Target, UPF0637 protein LCA_0842 from Latilactobacillus: MFTRADFEIFDDPTLKGRLNKIYTELDPKFEVFGAQLQNELAVATNREFTLHIAKHLRRFKNPPMNTWMALSESSRGYKMMPHFEVGFGDDRIFVWFALMAEMPDKTDYAPLLASQSEKLLSDFTDYDLSYDHMTKQKFPMSPDNLQLIQDKFAKTKKGEWLLGKVYLKDNPLFDHPEELMADIQTTLLKMVPLYELINAK

Starting minibinder: MERRPGESKFDFLLRVMRENMDLYFKFLSGPAGKKARGFDLEDDSLTPDEQLAFLEAFYDYYLEQDQ

Structure prediction before any mutation:
């Protein structure tokens, strides 16, 4: 289970120390929770998801500023298609349904997502948006913010479409790990109908 | 170093890397690692097969240093 103490891995300023803590302290938790989410997604969608865990294998200088797991329908990766992410930065857990800039077919998805704007505003009032998975910036759900994300995704090469929640380190849920894990799962699974709509083609 | 009972090849190779990280970073920065990692140095988007192949390349390097 994720706890507030898990953020302590980012207190290690060294590449070697931080990677070892990621591999020994966080990645086993991603394996357990990821397997649970794989099962829940299979039940909810009748689709097979693959769990991907960031290993940071190409780093030889700078320690990672975040680490994550992803769930996609491809064993070959996740960035080229719609997928789910659960991860840690130094001050937050993030949960995203993500369509990233690397996707070759963004132009097919943009009008589908835009067609859902009214339902998104109604169903996800307490969710966060982002157009750039590489930054800490998040936008609370609102008509103006949803339009901003839609414009970035549809009209720019680097624009992304992310819907989910950011759990800042000071969130009281971190004092109740079972409730935190249940809330993360609920947050992710609530986005499944949207995932299925855009992948119905 | 020897593979444990029930340990997958991936988990074994990751453990070899983890227990020899200083050597791993030397591998990555040197000619053998440069050849293995290609051009995507800062990108963590390796497929599972690519991750395994990358760890296998390090293991070959590790065995050469251990002689």
């Amino acid at each position: 289970m994720f706890t507030r103490a898990d953020f302590e891995i980012f207190d290690d300023p060294t590449l070697k120390g931080r990677l070892n803590k990621i591999y020994t302290e966080l990645d086993p938790k991603f394996e357990v929770f990821g397997a649970q989410l794989q099962n829940e997604l299979a039940v909810a969608t009748n689709r097979e998801f693959t769990l991907h865990i960031a290993k940071h294998l190409r780093r030889f200088k700078n320690p990672p500023m975040n680490t994550w797991m992803a769930l996609s329908e491809s064993s070959r990766g996740y960035k080229m298609m719609p997928h789910f992410e659960v991860g840690f930065g130094d001050d937050r857990i993030f949960v995203w349904f993500a369509l990233m800039a690397e996707m070759p077919d963004k132009t097919d998805y943009a009008p589908l997502l835009a067609s859902q704007s009214e339902k998104l505003l109604s169903d996800f009032t307490d969710y966060d948006l982002s157009y750039d998975h590489m930054t800490k910036q998040k936008f609370p759900m609102s008509p103006d913010n949803l339009q901003l994300i839609q414009d970035k995704f549809a009209k720019t090469k680097k624009g992304e479409w992310l819907l989910g929640k950011v759990y800042l380190k000071d969130n009281p849920l971190f004092d109740h790990p079972e409730e935190l894990m249940a809330d993360i799962q609920t947050t992710l699974l609530k986005m499944v109908p949207l995932y299925e709509l855009i992948n119905a083609k | 170093m020897e593979r444990r009972p029930g340990e997958s090849k991936f988990d074994f190779l990751l453990r070899v890397m983890r227990e020899n990280m200083d050597l791993y970073f030397k591998f990555l920065s040197g000619p053998a690692g440069k050849k293995a990692r290609g051009f995507d140095l800062e990108d963590d988007s390796l497929t599972p097969d690519e991750q395994l192949a990358f760890l296998e390349a390090f293991y070959d390097y590790y065995l050469e240093q251990d002689q």

All structures and outcomes here are computational predictions, and real binding may differ.

## Design 1: F25Y

The starting sequence is the first baseline. F25Y adds a hydroxyl to a ring in binder helix 2 that sits among target L15, K16, L19 and F60. Owing to this change, the complex is predicted to weaken. The tyrosine keeps only L15 and K16, and binder M21 separates from target Y23. A polar hydroxyl probably fits poorly in this largely nonpolar patch. The baseline keeps F25.

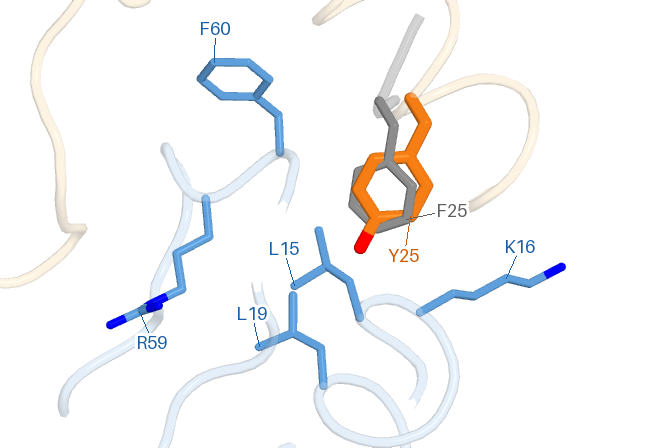
F25Y, with the old side chain in gray, the new one in orange, and target L15, K16, L19, R59 and F60 in blue. Dashes in these pictures mark polar contacts in a single prediction; the text goes by what most predictions agree on, which may be fewer bonds.

## Design 2: L28I

L28I moves the branch point of a helix 2 side chain that rests against target R58 and F60. In predicted binding, the variant is essentially unchanged. Isoleucine reaches both residues, while contacts elsewhere are both gained and lost. Either aliphatic shape seems able to cover this part of the target loop. The change is not carried forward.

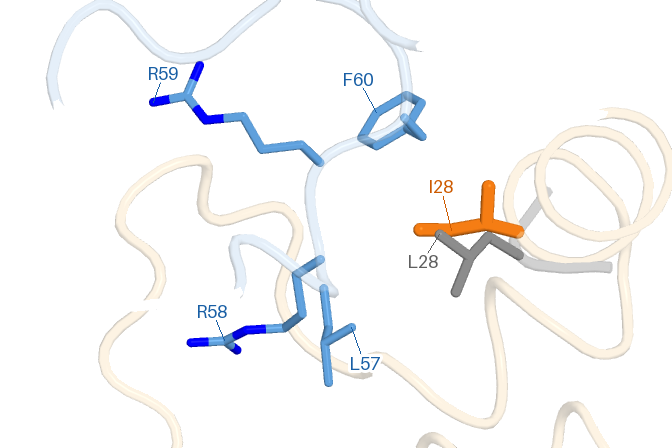
L28I beside target L57, R58, R59 and F60.

## Design 3: Y24A

Y24A truncates a helix 2 tyrosine that lies against target L57 and hydrogen bonds to its backbone. The computed verdict on this variant is detrimental. Alanine makes no lasting contact, and binder M17 and R18 lose target Y23 and T24, respectively. Removing the nonpolar surface and the hydrogen bond together is the likely cost. Y24 stays.

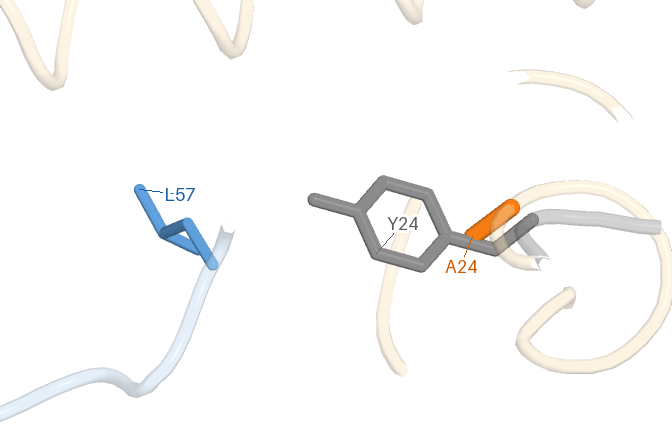
Y24A next to target L57.

## Design 4: M21E

M21E puts a charge in helix 2 where methionine spans target K16, L19, N20 and Y23. With this change, the modelled complex weakens. Glutamate only grazes K16 and N20, and a new salt bridge from binder D49 to target R76 does not compensate. Despite the nearby lysine, the site appears to prefer a nonpolar chain to a carboxylate, which is costly to remove from water. The baseline stands.

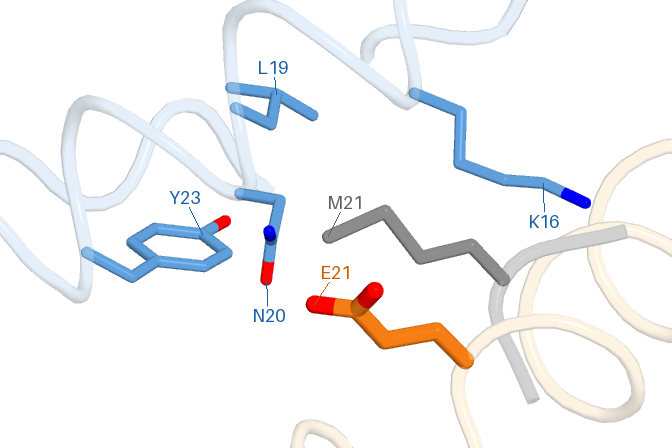
M21E among target K16, L19, N20 and Y23.

## Design 5: R18F+L28K

R18F replaces a helix 1 arginine touching target N20, Y23 and T24, while L28K replaces the helix 2 leucine against target R58 and F60. Predicted binding is impaired. Binder F18 retains Y23 and T24, and binder K28 trades the leucine's contacts for a hydrogen bond to the backbone of target R59. Binder F25 and S29 also lose target F60. Disturbed packing around that ring may be responsible, but the two changes cannot be separated. Neither is kept.

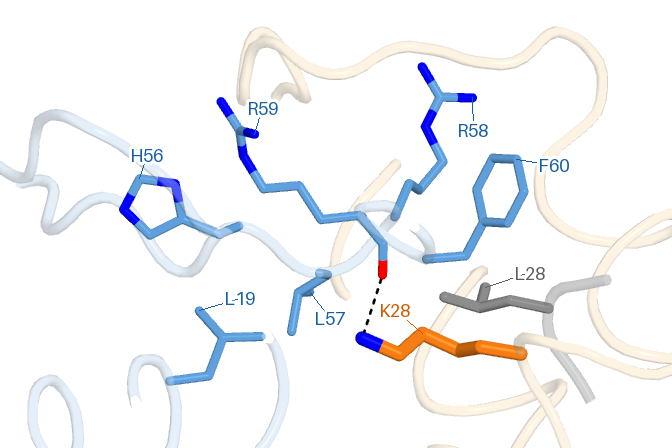
L28K with target L19, H56, L57, R58, R59 and F60.

## Design 6: Y24F

Y24F removes only the hydroxyl through which this helix 2 residue bonds to the backbone of target L57. The prediction for this variant is unfavorable. The ring still lies against L57, and the hydrogen bond is the only interaction lost. Together with Y24A, this suggests that the position needs its hydroxyl and that a ring alone is insufficient. The tyrosine is retained.

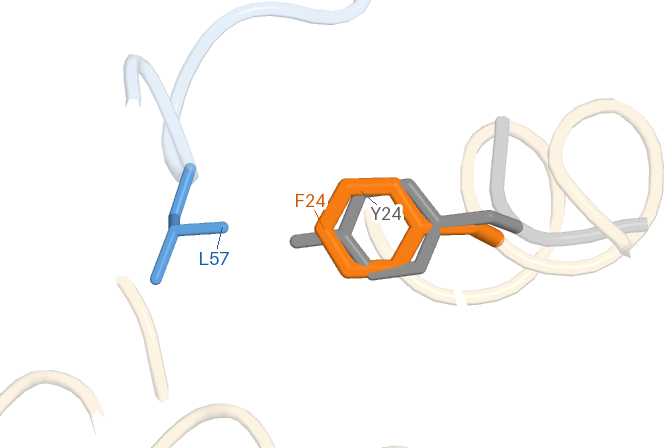
Y24F alongside target L57.

## Design 7: F39G+L41P

F39G+L41P alters a binder loop in which F39 has no stable target contact and L41 touches target F60. Owing to the pair, the complex is predicted to strengthen. Proline keeps the F60 contact, glycine brushes target R58, and neighboring binder E42 now meets target R59 and hydrogen bonds to target N62. Glycine permits unusual backbone angles and proline restricts motion, so together they may settle the loop into a better shape, although neither can be credited alone. This design becomes the baseline.

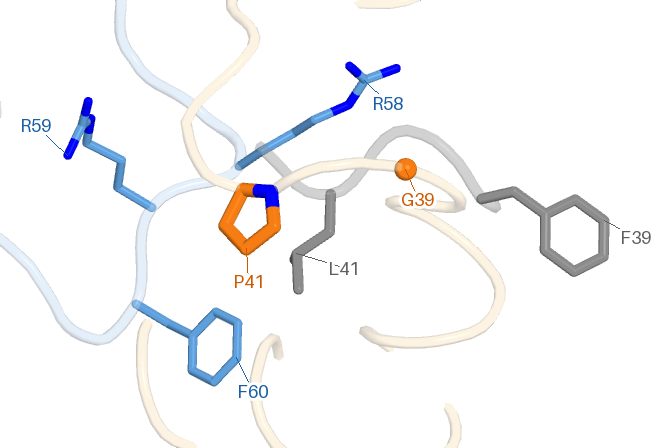
F39G+L41P near target R58, R59 and F60.

## Design 8: F25V

F25V places a small branched residue in helix 2 where the ring contacts target L15, K16, L19 and F60. In modelled binding, the variant is severely impaired. Valine only skims L15 and F60. Binder M21 also loses target N20 and Y23, and binder E42 loses its bond to target N62. Valine is probably too short to fill the space, and with F25Y this points to a need for both bulk and nonpolar character. The change is dropped.

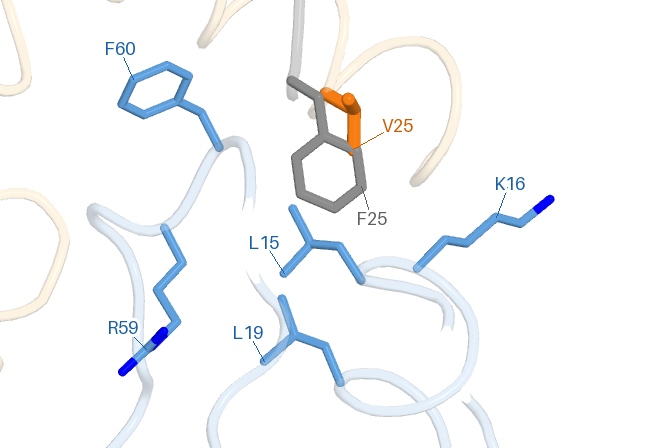
F25V amid target L15, K16, L19, R59 and F60.

## Design 9: S29E

S29E lengthens and charges a helix 2 residue that touches target F60. The computed effect is inconsequential. Glutamate maintains that contact and forms no salt bridge. Its carboxylate may simply remain in solvent, where it would neither help nor hinder. The baseline keeps serine.

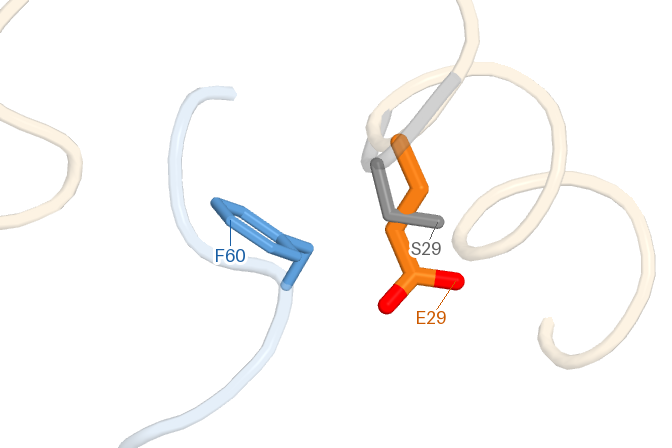
S29E beside target F60.

## Design 10: D44E

D44E extends a binder loop aspartate that contacts target A54 and W68 and hydrogen bonds to the backbone of target K55 and H56. With this change, the complex is expected to hold much as before. Glutamate preserves these interactions, and its backbone adds a hydrogen bond to target K79. The loop apparently accommodates either length of acidic side chain. D44 remains in place.

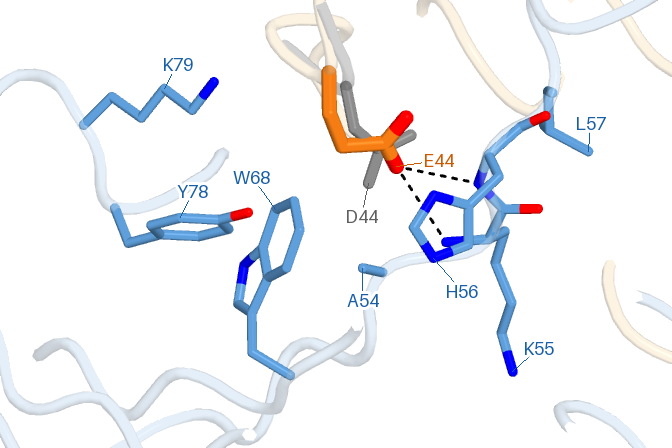
D44E with target A54, K55, H56, L57, W68, Y78 and K79.

## Design 11: L14F

L14F enlarges a helix 1 leucine whose only target partner in the baseline is K55. Predicted binding is improved. Phenylalanine keeps K55 and also reaches target Y23 and L57, while binder E42 gains a salt bridge to target R59. The broader ring likely fills the space between these aromatic and aliphatic surfaces, outweighing contacts lost by binder F10 and M21. L14F joins the baseline.

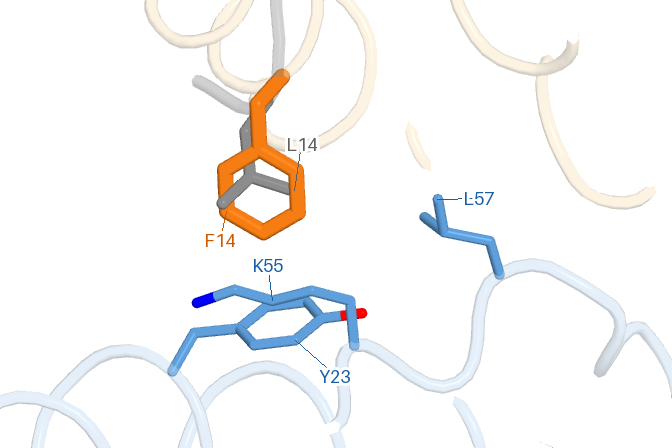
L14F among target Y23, K55 and L57.

## Design 12: E42Q+Q51W

E42Q neutralizes the binder loop glutamate paired with target R59, and Q51W enlarges a helix 4 residue lying against target L57. The modelled verdict on the pair is detrimental. Binder Q42 makes only glancing contact with target R59 and M134, and the tryptophan finds no partner beyond L57. The lost salt bridge or the added bulk could be responsible, as neither change is tested alone. Both are discarded.

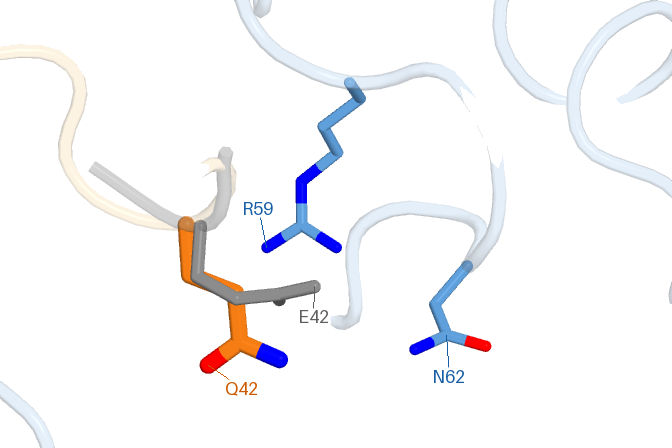
E42Q near target R59 and N62.

## Design 13: M21V+D22Q

M21V+D22Q alters adjacent helix 2 residues: methionine touches target K16 and L19, and aspartate forms a salt bridge with that same lysine. Owing to these changes, the predicted complex weakens sharply. Valine reaches only K16, glutamine scarcely meets it, and binder F14 loses target L57. Giving up nonpolar reach and charge pairing at one site probably explains the large effect, though each change's share is unknown. The baseline is retained.

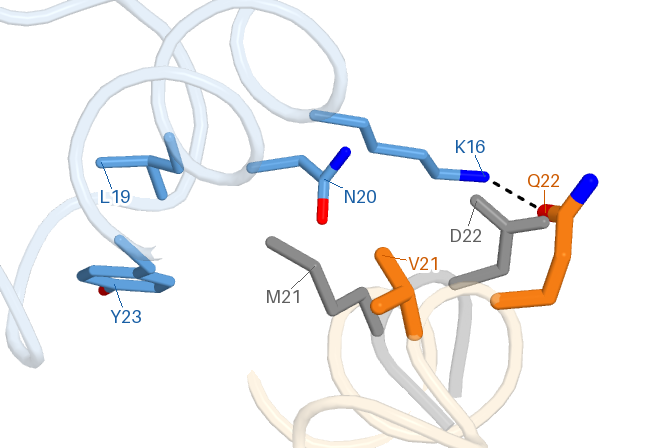
M21V+D22Q beside target K16, L19, N20 and Y23.

## Design 14: F54L

F54L shrinks a helix 4 side chain that contacts target L57 and R58. In computed binding, the variant is improved. Leucine keeps only L57, but the backbones of binder R37 and D43 now hydrogen bond to target R58. The smaller residue may leave room for that arginine to settle against the binder, offsetting the loss of the salt bridge between binder E42 and target R59. F54L is carried forward.

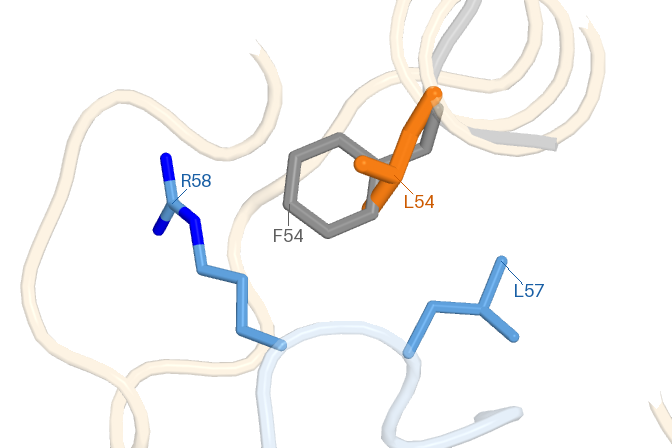
F54L next to target L57 and R58.

## Design 15: F14L+P48D

F14L restores leucine in helix 1, where the ring spans target Y23, K55 and L57, and P48D replaces a helix 4 proline resting on target R76. The prediction for this combination is unfavorable. Leucine contacts only K55, while aspartate keeps R76, adds a backbone-to-backbone hydrogen bond with it and bonds to target H52. Design 11 suggests that losing the ring is the cost, but the effect of P48D alone is unknown. Neither change is adopted.

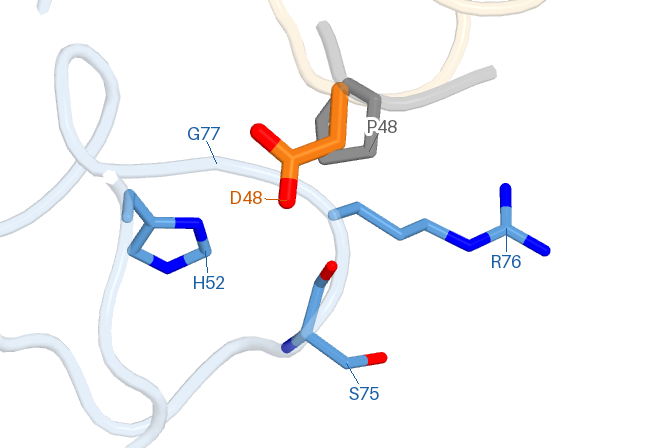
P48D with target H52, S75, R76 and G77.

## Design 16: D43Y

D43Y replaces a binder loop aspartate that holds target R58 through a salt bridge and a backbone hydrogen bond. After this change, the modelled complex stays about as strong as before. Tyrosine keeps the backbone bond, touches target E102 and M134, and hydrogen bonds to E102. These additions may roughly balance the lost charge pair. The baseline keeps D43.

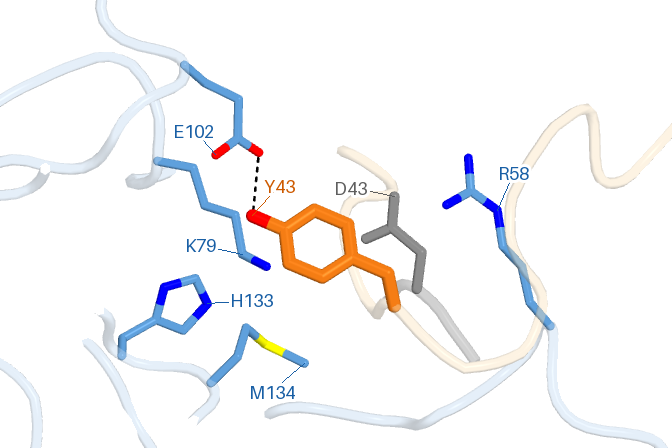
D43Y among target R58, K79, E102, H133 and M134.

## Overall result and target preferences

The best design in the series carries L14F+F39G+L41P+F54L. It ranks far above the start in predicted binding, and its interface is modelled with confidence.

Sequence: MERRPGESKFDFLFRVMRENMDLYFKFLSGPAGKKARGGDPEDDSLTPDEQLALLEAFYDYYLEQDQ

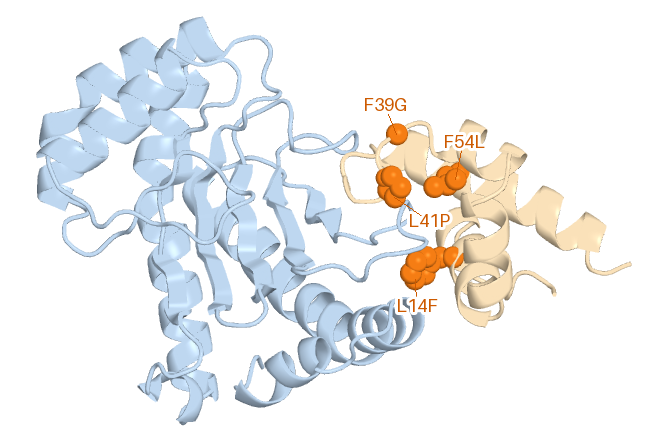
The whole complex, with the target in pale blue, the binder in pale orange and the side chains that differ from the start as orange spheres.

The predictions favor a nonpolar binder face secured by specific polar bonds. Binder F25 covers target L15, K16, L19 and F60, and binder F14 bridges target Y23, K55 and L57. Binder Y24 needs its hydroxyl for the backbone of target L57. A long nonpolar residue suits binder position 21, and an acid at 22 pairs with target K16, although that acid is not tested separately.

Around the target loop from L57 to F60, shape appears to matter more than bulk. The predictions favor binder G39 and P41 together, and leucine over phenylalanine at binder position 54, with the binder backbone engaging target R58. The binder changes L28I, S29E, D43Y and D44E are tolerated without clear gain.

The predictions argue against shrinking or hydroxylating binder F25, removing the hydroxyl of binder Y24, and placing an acid at binder position 21. They also disfavor the pairs R18F+L28K, E42Q+Q51W, F14L+P48D and especially M21V+D22Q.